# Redesigning an antibody against a bacterial cupin protein

The target is a bacterial cupin domain-containing protein, possibly just one domain of it. The binding site spans several beta strands and neighboring loops.

Target sequence: MALFTAPRIEHGPSVTLEDAVMQLLPETGSVEVQRDTPRREHPTHTHPTDEILFIVKGSITFFAEGIEETCHSGGRLYLPKSTPHSSIAGDEGCLYIIALR

Starting antibody Fv: VH: EVQLQESGPSLVKPSQTLSLTCSVTGDSIKYRTVSWIRKFPGNKLEYMGYISGDDYTKYHPSLKSRISITRDTSKNQYYLQLNSVTTEDTATYYCARKALQYWGQGTSVTVSS VL: DIVLTQSPATLSVTPGDSVSLSCRASQSVQNLLHWYQQKSHESPRLLIKYASTLLSGIPSRFSGSGSGTDFTLSINSVETEDFGMYFCQQADSNPKTFGGGTKLEIK

The predicted pose of the binder on its target:
Amino acid sequence: MALFTAPRIEHGPSVTLEDAVMQLLPETGSVEVQRDTPRREHPTHTHPTDEILFIVKGSITFFAEGIEETCHSGGRLYLPKSTPHSSIAGDEGCLYIIALR
Amino acid sequence: EVQLQESGPSLVKPSQTLSLTCSVTGDSIKYRTVSWIRKFPGNKLEYMGYISGDDYTKYHPSLKSRISITRDTSKNQYYLQLNSVTTEDTATYYCARKALQYWGQGTSVTVSS
Amino acid sequence: DIVLTQSPATLSVTPGDSVSLSCRASQSVQNLLHWYQQKSHESPRLLIKYASTLLSGIPSRFSGSGSGTDFTLSINSVETEDFGMYFCQQADSNPKTFGGGTKLEIK
């Protein structure tokens, strides 16, 4: 799928958690809502599936293959499966949705 | 094409402050992270630290008391300040981005009386 | 700090030779180990990321292998433009650290 050839971030306007969930919810299944406390770090790891991460509140700086970029509220990260990545939440933490694809 | 270019003085006296600029063309630095790295005589490389797109900084522990990394997004520039330099700070200084994939050309700094 | 020990310090070869450069970490860095080339008066150039992934535009004669603590950069049939310094760098733990380098020089 062209969406998941490399990790990338698209920036956009903030939306409510409700709207973001409805936008990302699969026809059947679920999404995960995750909250990171201020400056919470996730060490380098991978996932077996393609993912979209959508930032609802706060920010997160994402470190992966060829990107080191800060994603703010309203931004979304397209993360290909098996991509090594780490992250650090911003000073106000980060509330985000993880949608498997 | 994105380019990074370091600039600043080539000679600094001991105890003074070293101030360097990394100018970025071809891309906005608004959301980006930039790292500073230096190469000592004898080819030893040291990762000095970074500044992220939310202005968060992380520094090498040995430099933390005297280093400052800042940026000005309106000028599309990053800045390195290293206080109280000694001859051991003589090095070529680089800025780099995209997980150290893209490096500037480097600027050589000698610390000498 | 994670210490990366590169060997040999200097490797003298004739163009056409195949060579291997070693990088050993003081503790596991998983596959978060990168290789750089630096020629005289140039900036470092990333060759291989994550131990074995060759960057776009890097000749296929370069390859990388290893995980954990032992890593190898291989050059199959060295060409004249390959002479210079080679550094490994770990991205597993802060501070990020580099190896001391291997100089690849013409015999």

Numbering is sequential along each chain. Antibody residues are labeled heavy or light, and unlabeled residues are the target's. Every structure and binding effect described here is a computational prediction, not a measurement. Each design is built on and compared with the reference, the best design so far.

## Heavy Q101R

Heavy Q101, in CDR-H3, grazes G66. With arginine there, the antibody's predicted grip stays about the same. The new side chain finds no lasting partner, so the starting antibody remains the reference.

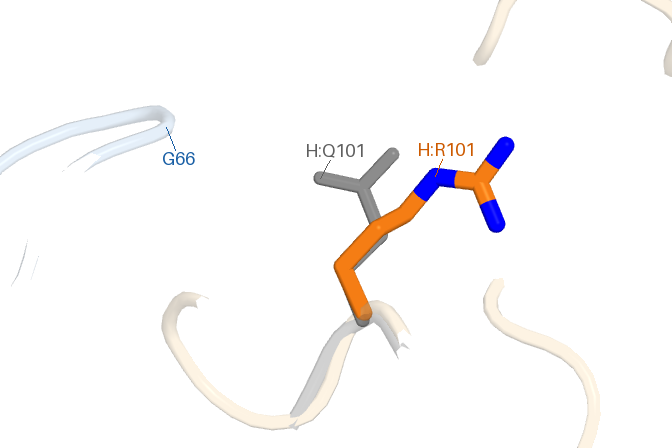
Heavy Q101R near G66, with the old side chain gray, the new one orange and target residues blue. Only one of the repeated predictions is pictured each time, with dashes for its possible hydrogen bonds; only those that persist from model to model count as bonds in the text.

## Heavy R32M, heavy Y56E and light K49M

Heavy R32 and light K49 form salt bridges with E69 and E65, while heavy Y56 rests against R39. These swaps are predicted to reduce affinity sharply. No reliable binding arrangement emerges. Removing positive charges and adding a negative one probably suits this glutamate-rich site poorly.

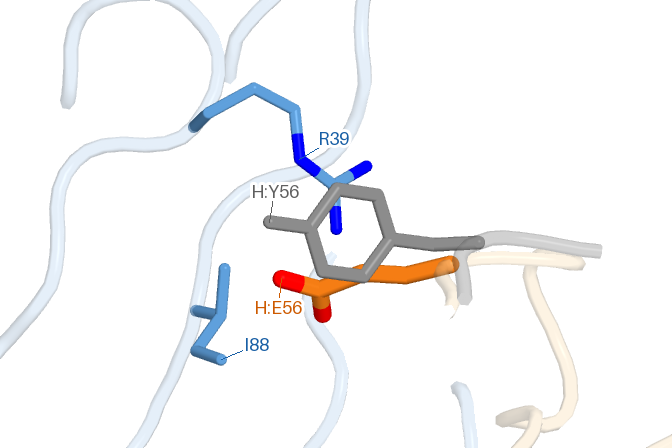
Heavy Y56E overlaid on the reference pose, with R39 and I88.

## Heavy Y31Q, R32N and K98Y

Heavy Y31 lies against H11, E69 and H72, heavy R32 pairs with E69, and heavy K98 touches G66. Carrying these swaps, the antibody roughly matches the reference in predicted binding. It sits differently, however, and the new residues only skim the target, so the tie says little about their original roles.

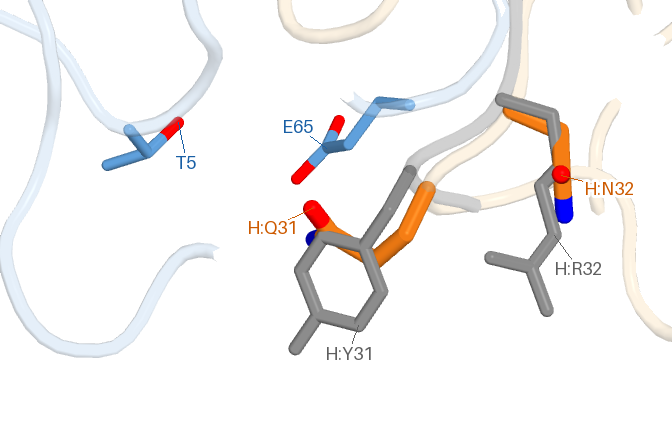
Heavy Y31Q and R32N near T5 and E65, with the old antibody overlaid on the new pose.

## Heavy S52T, heavy A99G and light L32V

Heavy S52 brushes T61 and T70, heavy A99 meets E68 through packing and a backbone hydrogen bond, and light L32 touches T44. The predicted outcome is an improvement, making this the reference.

Heavy T52 settles against T61, plausibly helped by its extra methyl group. Heavy G99 keeps the backbone bond, and light V32 still reaches T44. Heavy D54 trades its R39 salt bridge for a hydrogen bond to S59.

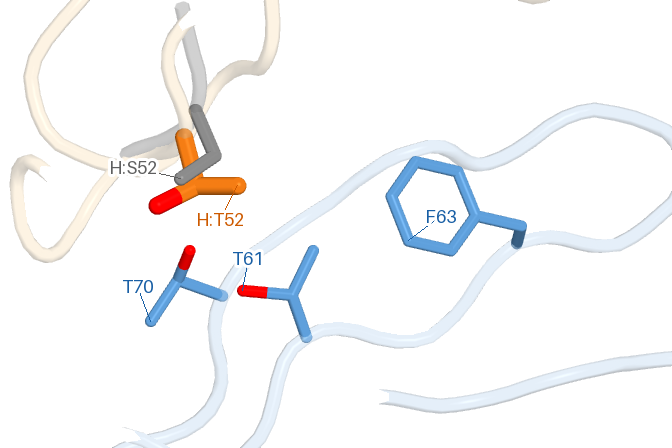
Heavy S52T with T61, F63 and T70.

## Heavy T33F, G53N and K98R

Heavy T33 and G53 hydrogen-bond with E68 and T70, and heavy K98 contacts G66. With these swaps, the predicted hold loosens greatly, and the complex cannot be modeled with confidence. Larger side chains may crowd places where the backbones approach closely.

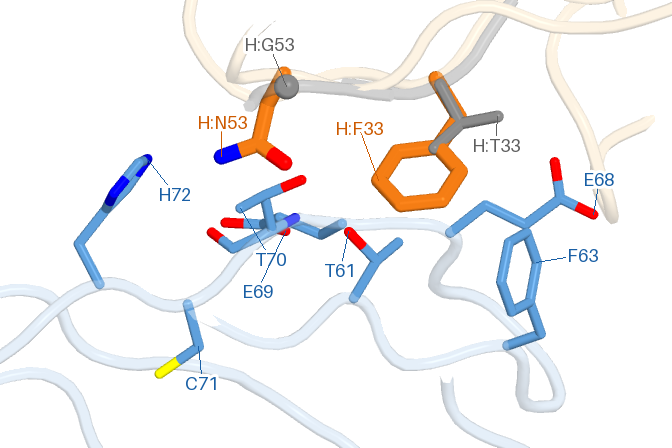
Heavy T33F and G53N overlaid on the reference pose, near F63, E68 and T70.

## Heavy Y31D, heavy R32L and light D92L

Heavy Y31 covers H11, E69 and H72, heavy R32 pairs with E69, and light D92 grazes T44. This combination is predicted to reduce affinity. Light L92 engages T44, but the tyrosine packing and the E69 salt bridge disappear. Those losses, plus an added acid near E69, probably outweigh the gain.

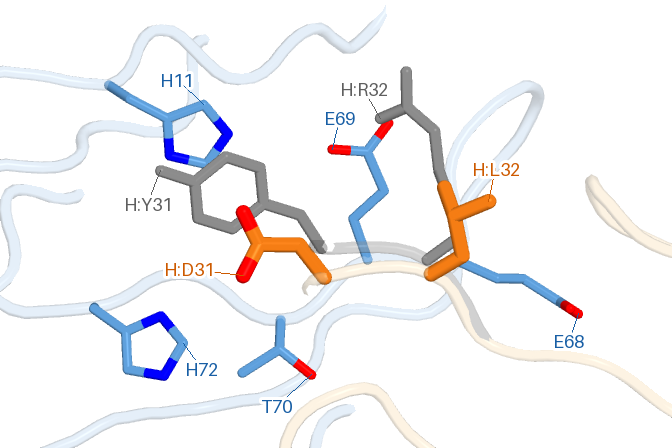
Heavy Y31D and R32L with H11, E69 and H72.

## Heavy G99A

Heavy G99 bonds to E68 through its backbone. With alanine restored, predicted binding matches the reference, which keeps glycine. The bond persists, suggesting that the earlier gain came from heavy S52T, light L32V or both.

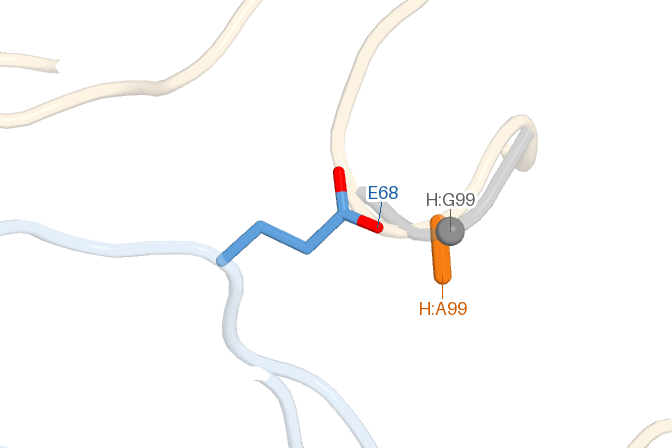
Heavy G99A beside E68.

## Heavy T33S, heavy Y56R and light D92Y

Heavy T33 bonds with E68, heavy Y56 leans on R39 and I88, and light D92 brushes T44. Predicted binding declines. Heavy S33 preserves the E68 contacts and light Y92 engages T44. Heavy R56 is the likeliest liability: despite a salt bridge to D91, it leaves I88 and puts positive charge beside R39.

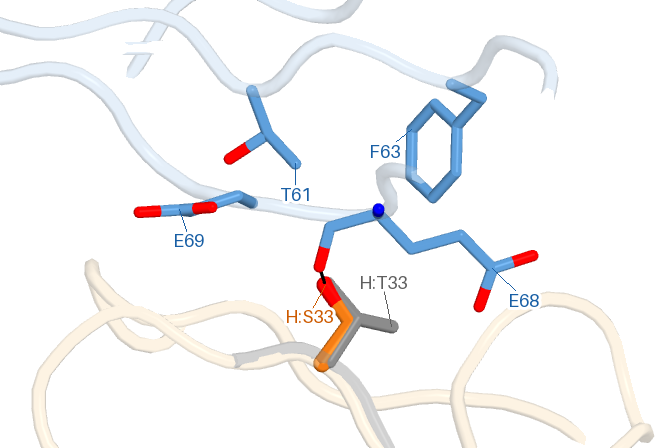
Heavy T33S with F63 and E68.

## Heavy Y50I, heavy D54N and light D92L

Heavy Y50 meets F63, heavy D54 bonds to S59 and T70, and light D92 skims T44. With these swaps, the modeled grip loosens markedly. Heavy I50 still touches F63, heavy N54 keeps its bonds and adds T61, and light L92 loses touch. The contacts do not explain so large a drop, though the lost aromatic ring or charges may matter.

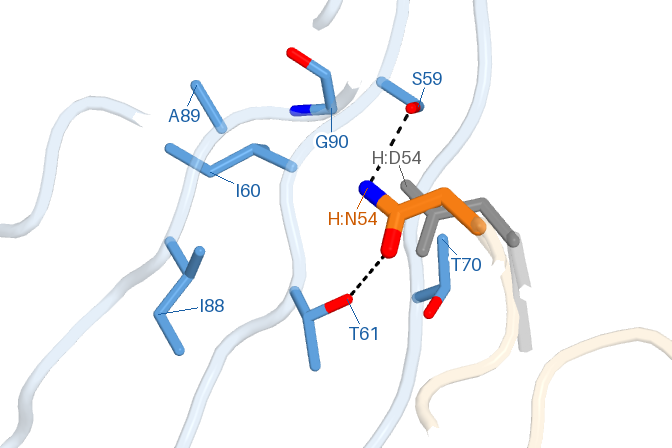
Heavy D54N with S59, T61 and T70.

## Heavy Y50R, heavy G99R and light T53I

Heavy Y50 contacts F63, heavy G99 bonds to E68, and light T53 grazes E65. These swaps are predicted to lower affinity greatly. Heavy R99 reaches F63, I67 and E68, but heavy R50 only skims F63 and I88, and light I53 loses contact. Charged side chains probably serve the nonpolar F63 surface less well than tyrosine does.

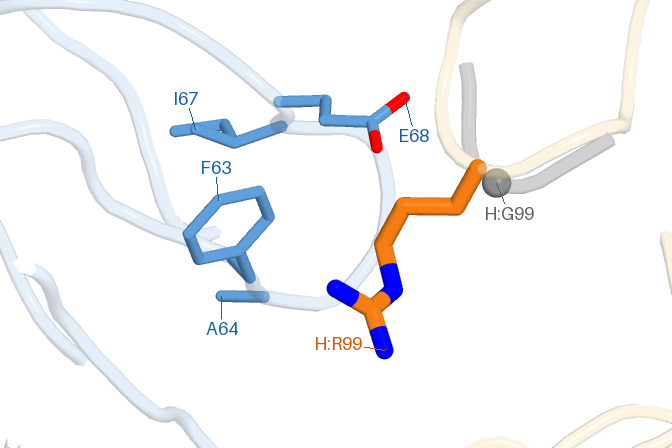
Heavy G99R with F63, I67 and E68.

## Heavy Y31W, D54T and Y56N

Heavy Y31 lies across H11, E69 and H72, heavy D54 bonds to S59 and T70, and heavy Y56 contacts R39 and I88. Carrying these swaps, the antibody is predicted to bind far more weakly. Its placement becomes uncertain, perhaps because CDR-H1 and CDR-H2 are disturbed together.

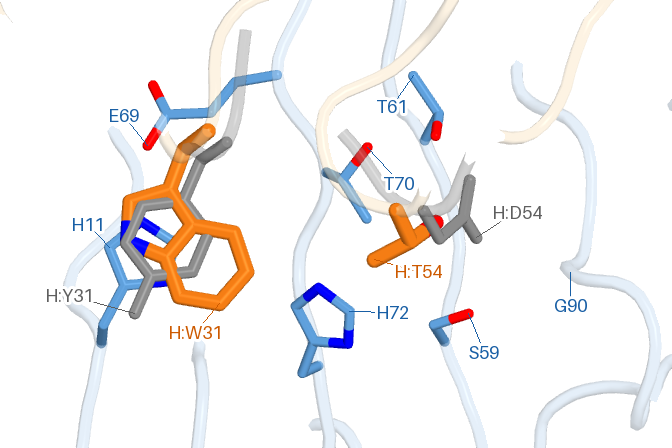
Heavy Y31W and D54T overlaid on the reference pose, near H11, S59 and T70.

## Heavy T33V

Heavy T33 touches E68 and hydrogen-bonds to its backbone. Valine brings a predicted improvement and enters the reference. Replacing the hydroxyl with a methyl group sacrifices hydrogen bonding but adds packing against F63. Nonpolar contact with that ring appears to be worth more.

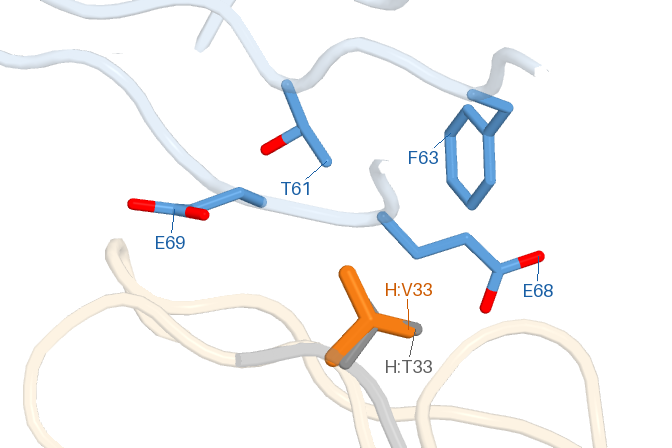
Heavy T33V with F63 and E68.

## Heavy Y31H, light Q30D and light N31D

Heavy Y31 rests on H11, E69 and H72, light Q30 bonds to the T44 backbone, and light N31 brushes P84. With these swaps, the predicted hold loosens. Heavy H31 keeps the packing and adds hydrogen bonds, while neither aspartate holds a contact and light K49 loses its packing against E65. The added acids are therefore the likelier cause.

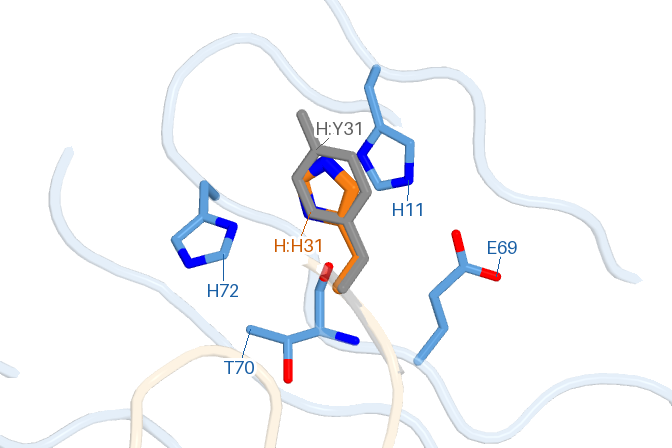
Heavy Y31H with H11, E69, T70 and H72.

## Heavy Q101R, light D92Y and light N94K

Heavy Q101 has no lasting contact, while light D92 and N94 graze T44 and E41. Together, the swaps are predicted to enhance affinity, and all are carried forward.

Heavy R101 now forms a salt bridge with E65. Light Y92 lies against T44 and bonds to it through its backbone, and light K94 reaches F63 and hydrogen-bonds to S86. Added positive charge and wider contact plausibly both help. No swap earns sole credit, and heavy Q101R alone made little difference earlier.

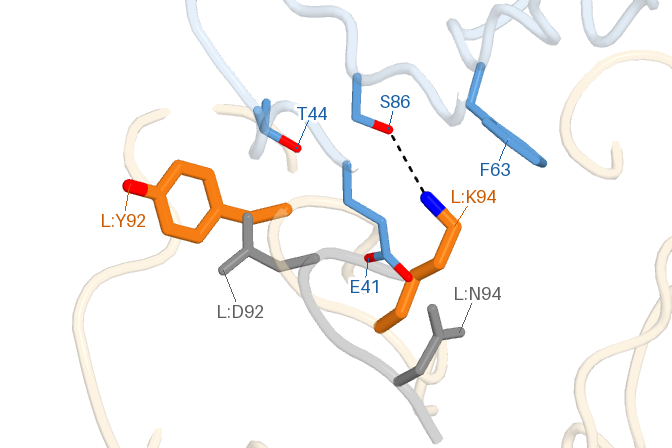
Light N94K and D92Y with E41, T44, F63 and S86.

## Heavy Y31L, heavy K98Y and light Y92T

Heavy Y31 spans H11, E69 and H72, while heavy K98 and light Y92 touch and bond with G66 and T44, respectively. Carrying these swaps, the antibody forms a weaker predicted interaction. Light T92 keeps its contacts, but heavy L31 leaves E69 and H72, and heavy Y98 loses the backbone bond. The heavy R101 bridge to E65 also breaks, likely adding to the cost.

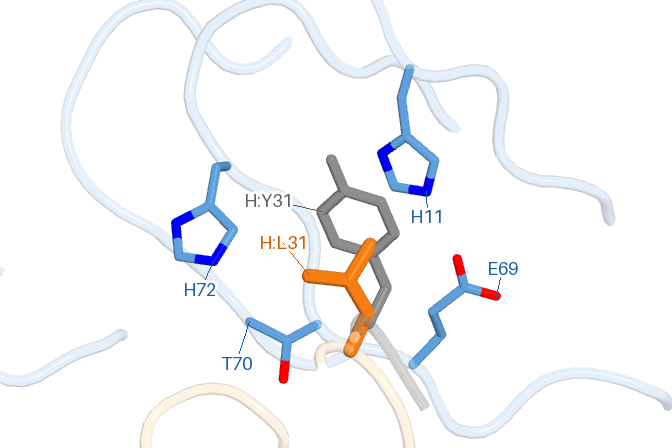
Heavy Y31L with H11, E69 and H72.

## Light Y50W

Light Y50, in CDR-L2, touches E65 and P84 and hydrogen-bonds to the E65 backbone. Predicted binding declines with tryptophan. The larger ring also reaches T83, but that hydrogen bond and the heavy R101 salt bridge vanish. The tyrosine hydroxyl seems more useful here than extra surface.

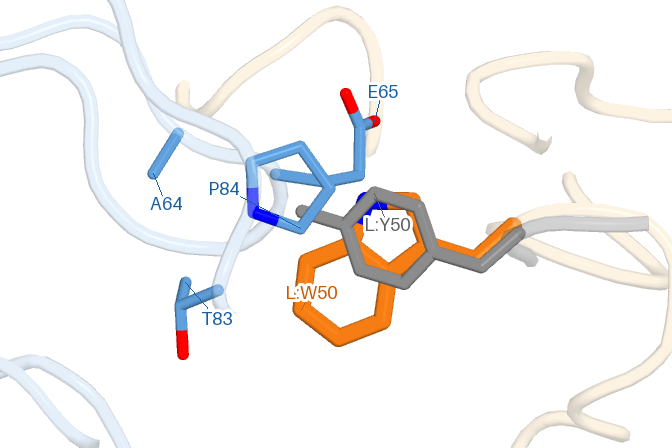
Light Y50W with E65, T83 and P84.

## Heavy Y31R

Heavy Y31 contacts H11, E69 and H72, and its backbone bonds with T70. With arginine, the predicted grip holds, and the reference stands. Heavy R31 retains the E69 and T70 contacts, and a new hydrogen bond to H11 may offset leaving H72.

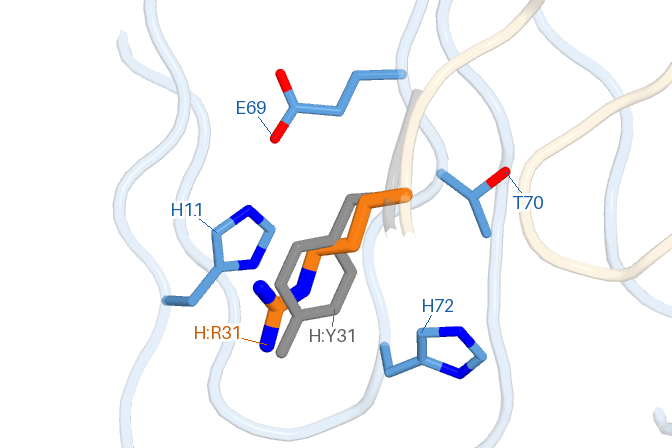
Heavy Y31R with H11, E69, T70 and H72.

## Heavy R32N

Heavy R32 forms a salt bridge with E69. Asparagine is predicted to preserve affinity, so the reference is unchanged. Heavy N32 only brushes E68 and E69, but heavy K98 takes over the bridge, probably compensating.

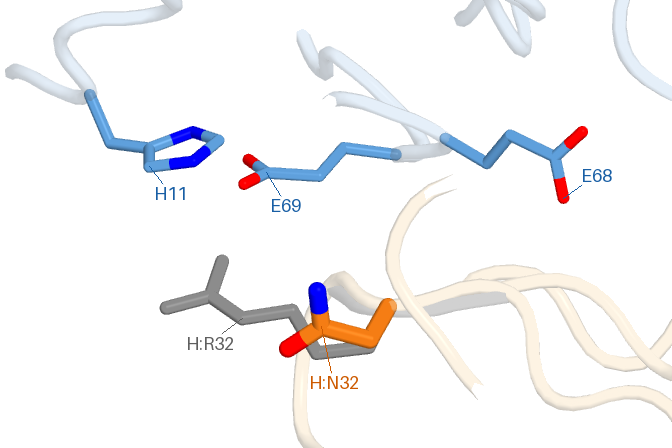
Heavy R32N with E68 and E69.

## What the predictions favor

The best design carries heavy T33V, S52T, A99G and Q101R with light L32V, D92Y and N94K. Its interface is modeled confidently, and its predicted binding is far better than the starting antibody's.

Final sequence: VH: EVQLQESGPSLVKPSQTLSLTCSVTGDSIKYRVVSWIRKFPGNKLEYMGYITGDDYTKYHPSLKSRISITRDTSKNQYYLQLNSVTTEDTATYYCARKGLRYWGQGTSVTVSS VL: DIVLTQSPATLSVTPGDSVSLSCRASQSVQNVLHWYQQKSHESPRLLIKYASTLLSGIPSRFSGSGSGTDFTLSINSVETEDFGMYFCQQAYSKPKTFGGGTKLEIK

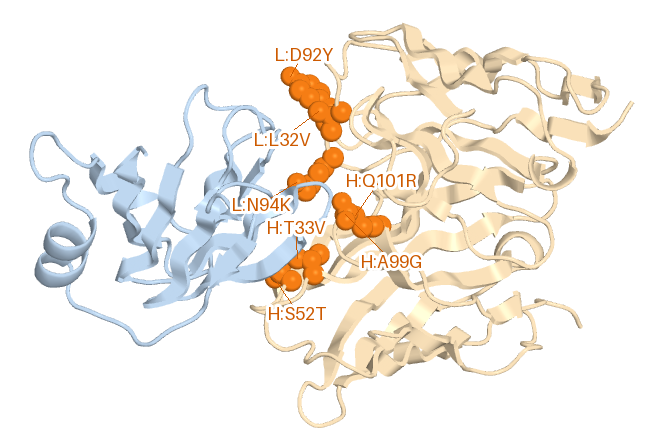
The final complex, with the target pale blue, the antibody pale orange and changed side chains as orange spheres.

The predictions favor positive partners for the target's glutamates: heavy K58 for E41, light K49 and heavy R101 for E65, light K96 for E68, and heavy R32 or K98 for E69. Around F63 and T61, they favor close packing from heavy V33, Y50 and T52. R39 suits acidic heavy D54 and aromatic heavy Y56.

Backbone hydrogen bonds to G66, E68 and T70 anchor the heavy chain, with tyrosine or arginine at heavy 31 reaching H11 and E69. On the light chain, Y50 supplies a hydroxyl for the E65 backbone, Y92 meets T44, and K94 reaches S86.

Tryptophan at light 50 is best avoided. More tentatively, since they appear only in combinations, so are added acids, bulk at heavy 33 and 53, and replacements for heavy Y50 or Y56.